Interviewer: What surface does this 82-residue minibinder cover on its target, kappa-carrageenase?

The target sequence is: MTAKFEKTQGTVVSISATEASEANPAGITWLSTSCSAKELSYTGGQKDDIEVTTLCSTEKEMTNGLSAPAEMTINKNWSAYDDAQDSLMAAYETDTRRAVRVIFPSGNGFAYLAEVRQNSWSVATSGVVSASFTLRIIGKPIRIFAVNIPVTGVILDKTTASVSLGNSLQLTPTIAPTTATNKAVTWTSSNPANVMVSTAGVITALAVGTSTITVKTTDGGKTATCVVTVTA

The starting binder is: MPSLDEVLARFIRALRFLAEHGVEAPEEVIEAFAQLFRELGLPEFAEEFLRVFEEDGSLAAFRRGAALLREHREEHREELRR

Designer: It covers a largely hydrophobic patch of strands and loops. Binder F17, on helix 1, lies against target strand residues M196, S198, V202 and T204, while helix 2 meets the target loop at P192 and A193. Binder R10 and R13 add hydrogen bonds. All the structures and binding effects we discuss are computed, not measured.

Interviewer: With that as the working design, is F17L tolerated without loss of affinity?

Designer: No, predicted affinity drops. The phenylalanine spans the target strands, whereas the leucine variant cannot be placed reliably. A smaller, branched side chain probably covers too little of that surface.

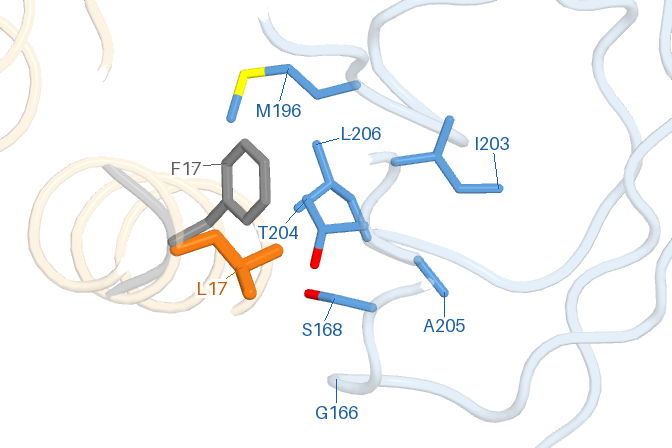
F17L is overlaid on the earlier pose near target M196, T204 and L206, with the old side chain gray, the new one orange and target residues blue. In every panel, a dashed line is a polar contact in that particular model; the text counts only contacts that most of the models share.

Interviewer: Does F33V make it a weaker binder?

Designer: Yes, it is predicted to be weaker. Binder F33 reaches from helix 2 to target A193 and L206, and with valine no dependable binding arrangement emerges. Valine may be too short to bridge those loops.

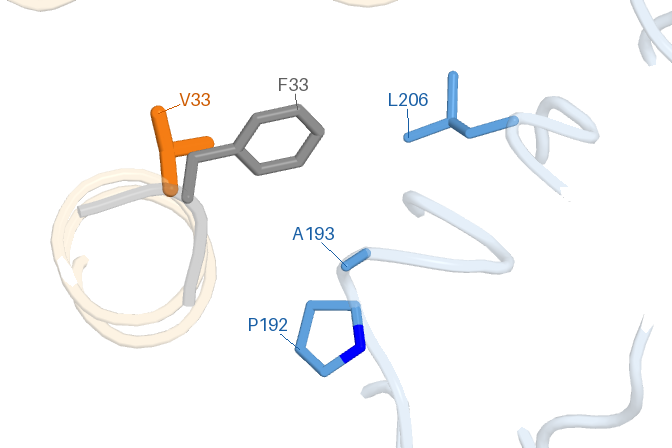
F33V is overlaid on the earlier pose beside target P192, A193 and L206.

Interviewer: Does F17W render the binder less effective?

Designer: Yes, less effective in the prediction. The packing against target M196, S198, V202 and T204 gives way to an uncertain placement. Since leucine also loses ground, I infer that the site needs a particular size and shape.

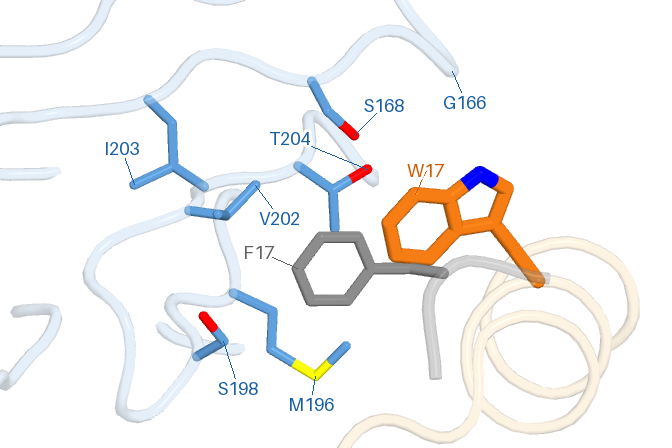
F17W is overlaid on the earlier pose near target M196, S198, V202 and T204.

Interviewer: Would L18M strengthen the grip?

Designer: Yes, modelled binding strengthens, and L18M enters the working design. Both side chains touch target M196 from helix 1, so the contacts alone don't explain it. Flexible methionine may simply fit more comfortably.

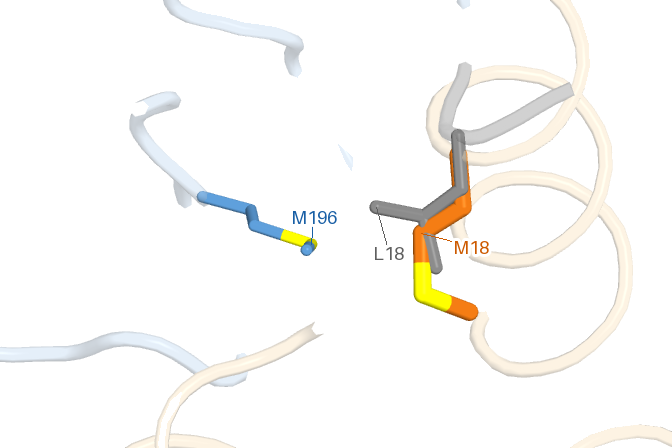
L18M is shown beside target M196.

Interviewer: How would G22D change engagement with the target?

Designer: Predicted engagement stays about the same, so glycine remains. Neither residue makes lasting contact with the target from this binder loop.

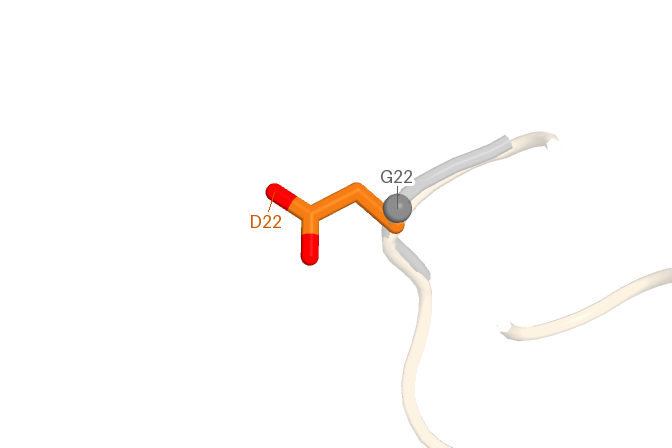
G22D is shown with no target residue close enough to draw.

Interviewer: How does R16E+F17L compare with the working design?

Designer: It falls far short in predicted affinity and has no trustworthy pose. Binder R16, on helix 1, has no steady target contact to lose, but replacing F17 removes the ring from the strands. F17L is already unfavorable alone, and the charge reversal's own share is unknown.

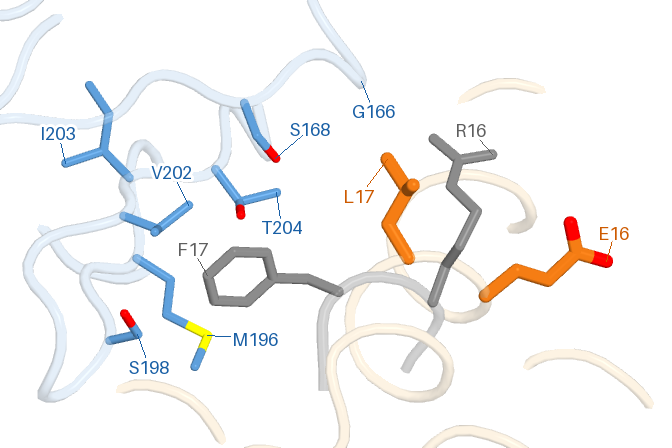
R16E+F17L is shown with target M196, S198, V202 and T204.

Interviewer: Is A32V tolerated?

Designer: No, computed affinity falls sharply. The helix 2 alanine sits against target P192, and with valine the binder's position becomes uncertain. There may be room for only a methyl group.

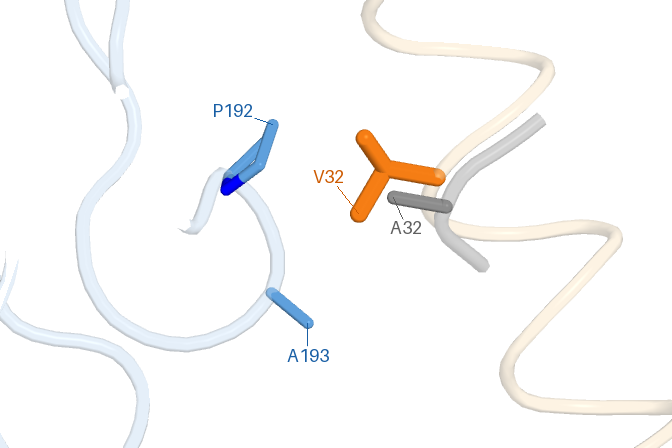
A32V is overlaid on the earlier pose beside target P192 and A193.

Interviewer: Does P26S weaken binding?

Designer: No, predicted binding is much stronger, and the mutation is kept. Neither proline nor serine steadily touches the target, but nearby binder V23 now rests against target S198. Removing proline's backbone constraint may let this loop settle closer.

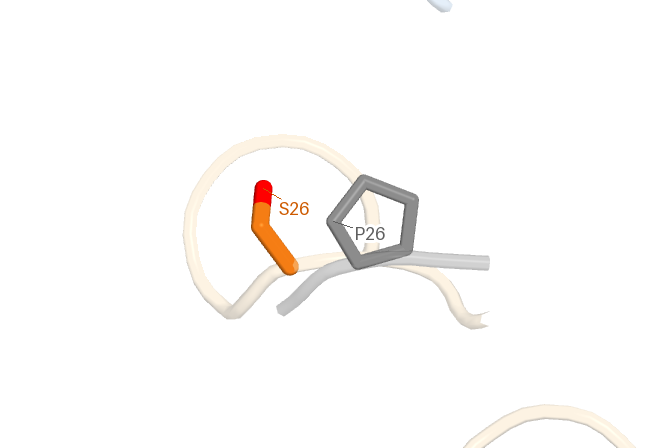
P26S is shown with no target residue within drawing range.

Interviewer: Does F17M make the binder less effective?

Designer: Yes, far less effective, as modelled. The ring now touches target M196, V197, S198, V202, I203 and T204, of which methionine retains only T204. Binder H21 also loses target V202, although binder E28 gains target P192. A flexible chain apparently cannot replace the broad, flat ring.

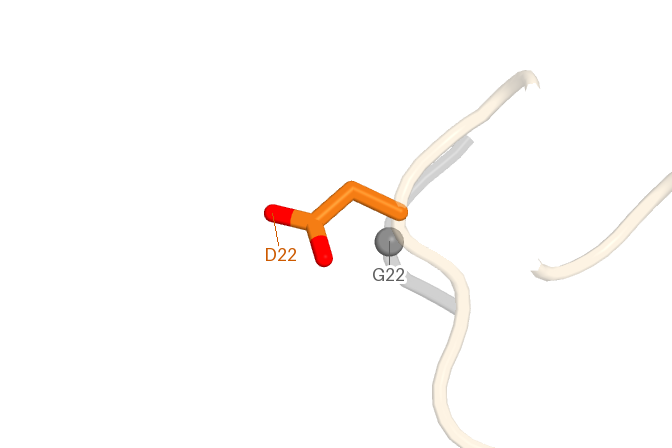
G22D is shown in the binder loop, with no target residue close enough to draw.



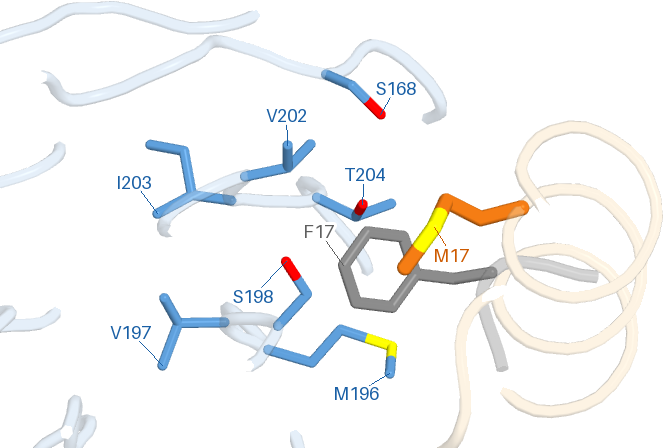
F17M is shown with target M196, V197, S198, V202, I203 and T204.

Interviewer: And would G22D, which recurs between P26S and F17M, strengthen the grip once S26 is present?

Designer: No, predicted binding stays roughly where it is. Position 22 still has no lasting target contact with either residue, so glycine stays.

Interviewer: How would V29Q+L59P change engagement?

Designer: It greatly weakens predicted engagement, leaving no reliable pose. Binder V29, on helix 2, packs against target P192, while L59, on binder helix 4, has no steady target contact. Glutamine may be too long, and proline may break its helix, but their effects cannot be separated.

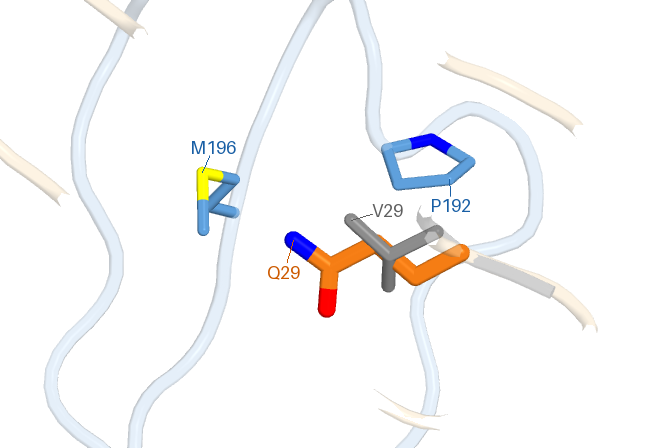
V29Q is overlaid on the earlier pose near target P192 and M196.

Interviewer: How does G22D+V29T compare with the working design?

Designer: It comes out ahead in predicted affinity, and both mutations are kept. Threonine, shaped much like valine, preserves the contact with target P192. Binder D22 now hydrogen-bonds to target T199 through backbone and side chain. Binder A14 and V23 gain target M196 as M18 leaves it, and binder F33 gains target P192. G22D alone changes little and V29T never appears alone, so the benefit could come from threonine or the pairing.

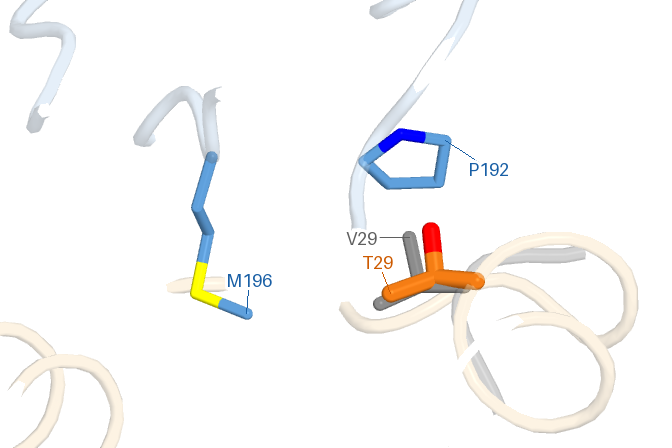
V29T is shown beside target P192 and M196.

Interviewer: Is F45Y tolerated without loss of affinity?

Designer: No, affinity is expected to fall. Neither ring steadily contacts the target from helix 3, yet binder D22 loses its backbone hydrogen bonds to target T199, and binder M18 replaces A14 against target M196. The added hydroxyl may disturb the binder's internal packing.

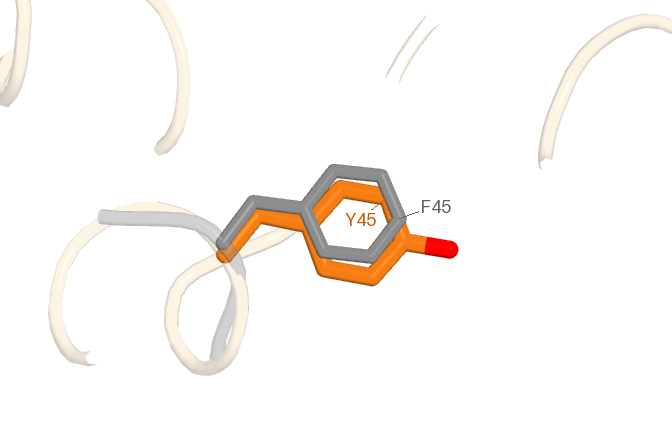
F45Y is shown with no target residue near enough to draw.

Interviewer: Does F17N make it a weaker binder?

Designer: Yes, much weaker by prediction. Asparagine hydrogen-bonds to target S168 but keeps only T204 from the ring's packing partners. Binder A14 and H21 also lose contacts, while E28 and L36 gain some. The new hydrogen bond seems a poor exchange for broad nonpolar coverage.

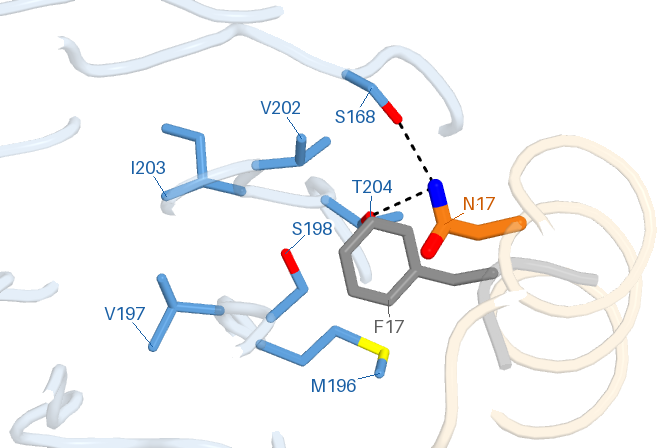
F17N is shown with target S168, M196, V202 and T204.

Interviewer: Does R13I+H21R render it less effective?

Designer: Yes, computed binding is far poorer. On helix 1, isoleucine still touches target L206 and trades L165 for G166, but cannot make arginine's hydrogen bond to the L206 backbone. In the loop, binder R21 keeps target V202 but loses S198. The backbone bonds from binder D22 to target T199 disappear too. Either mutation could be responsible.

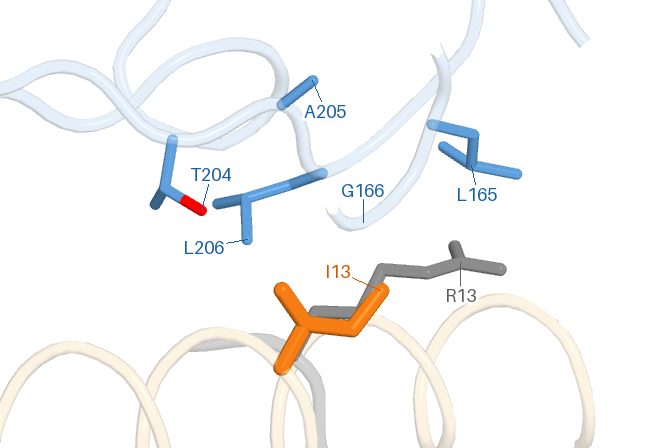
R13I is shown with target L165, G166 and L206.

Interviewer: Would V23P strengthen the grip?

Designer: No, the modelled grip weakens greatly. This loop valine lies against target M196 and S198, and the proline variant has no convincing placement. Proline may force the loop out of its binding shape.

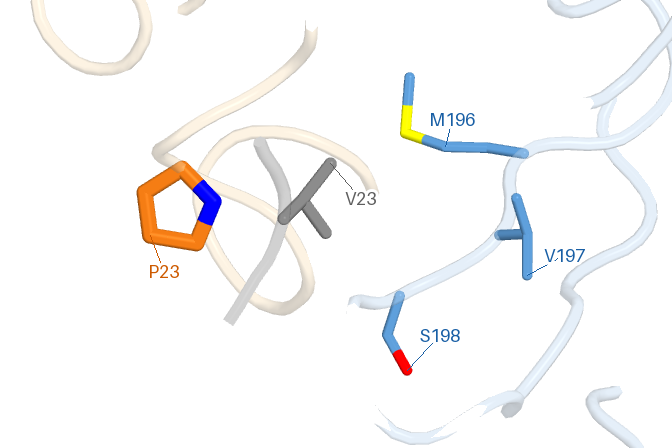
V23P is overlaid on the earlier pose beside target M196, V197 and S198.

Interviewer: How would S58M change engagement?

Designer: It strengthens predicted engagement and joins the working design. Neither residue steadily touches the target from helix 4, and binder F33 loses target P192, so the contacts don't explain the gain.

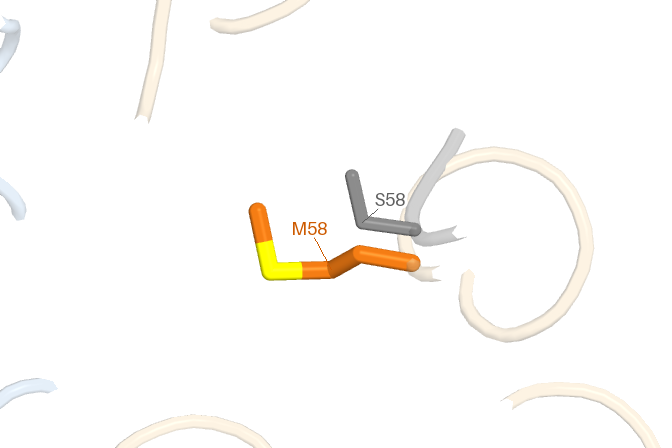
S58M is shown with no target residue within drawing range.

Interviewer: How does the A9G variant compare in affinity?

Designer: It closely matches the working design in the prediction, so alanine stays. This helix 1 position has no lasting target contact either way, although binder R10 gains a hydrogen bond to target N194.

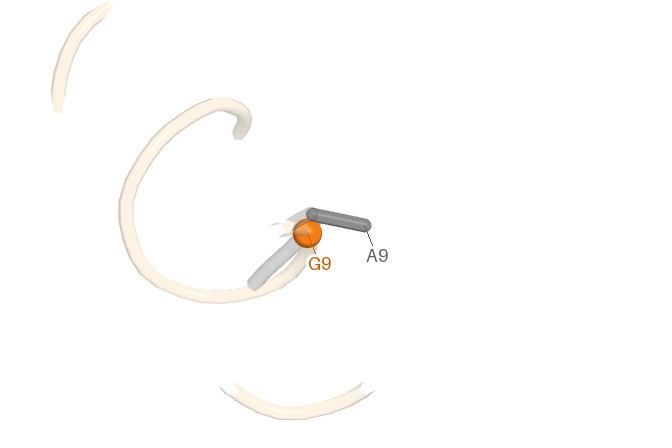
A9G is shown with no target residue close enough to draw.

Interviewer: Which design is best overall?

Designer: The one carrying L18M+G22D+P26S+V29T+S58M, which is predicted to bind far better than the start and has a confidently modelled interface.

Its sequence is: MPSLDEVLARFIRALRFMAEHDVEASEETIEAFAQLFRELGLPEFAEEFLRVFEEDGMLAAFRRGAALLREHREEHREELRR

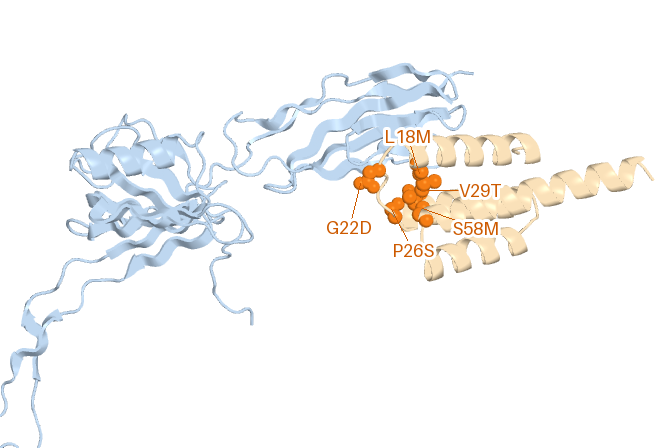
The final complex shows the target in pale blue and the binder in pale orange, with side chains that differ from the start as orange spheres.

Interviewer: What does this target want from a binder?

Designer: The predictions favor phenylalanine at binder position 17, spread across the target strands around M196 and V202, and another at 33, against target A193, M196 and L206. Beside target P192 they favor compact side chains: alanine at binder position 32 and, paired with D22, threonine at 29. Binder R10 and R13 supply hydrogen bonds to the target backbone at A193 and L206.

In the favored binder loop, H21 and V23 pack around target S198, D22 hydrogen-bonds to target T199, and serine occupies binder position 26. Methionines at binder positions 18 and 58 are preferred for less clear reasons. Within the binder, the predictions argue against smaller, larger or polar replacements for F17, shrinking F33, enlarging A32, adding a hydroxyl to F45, and proline at 23 or 26.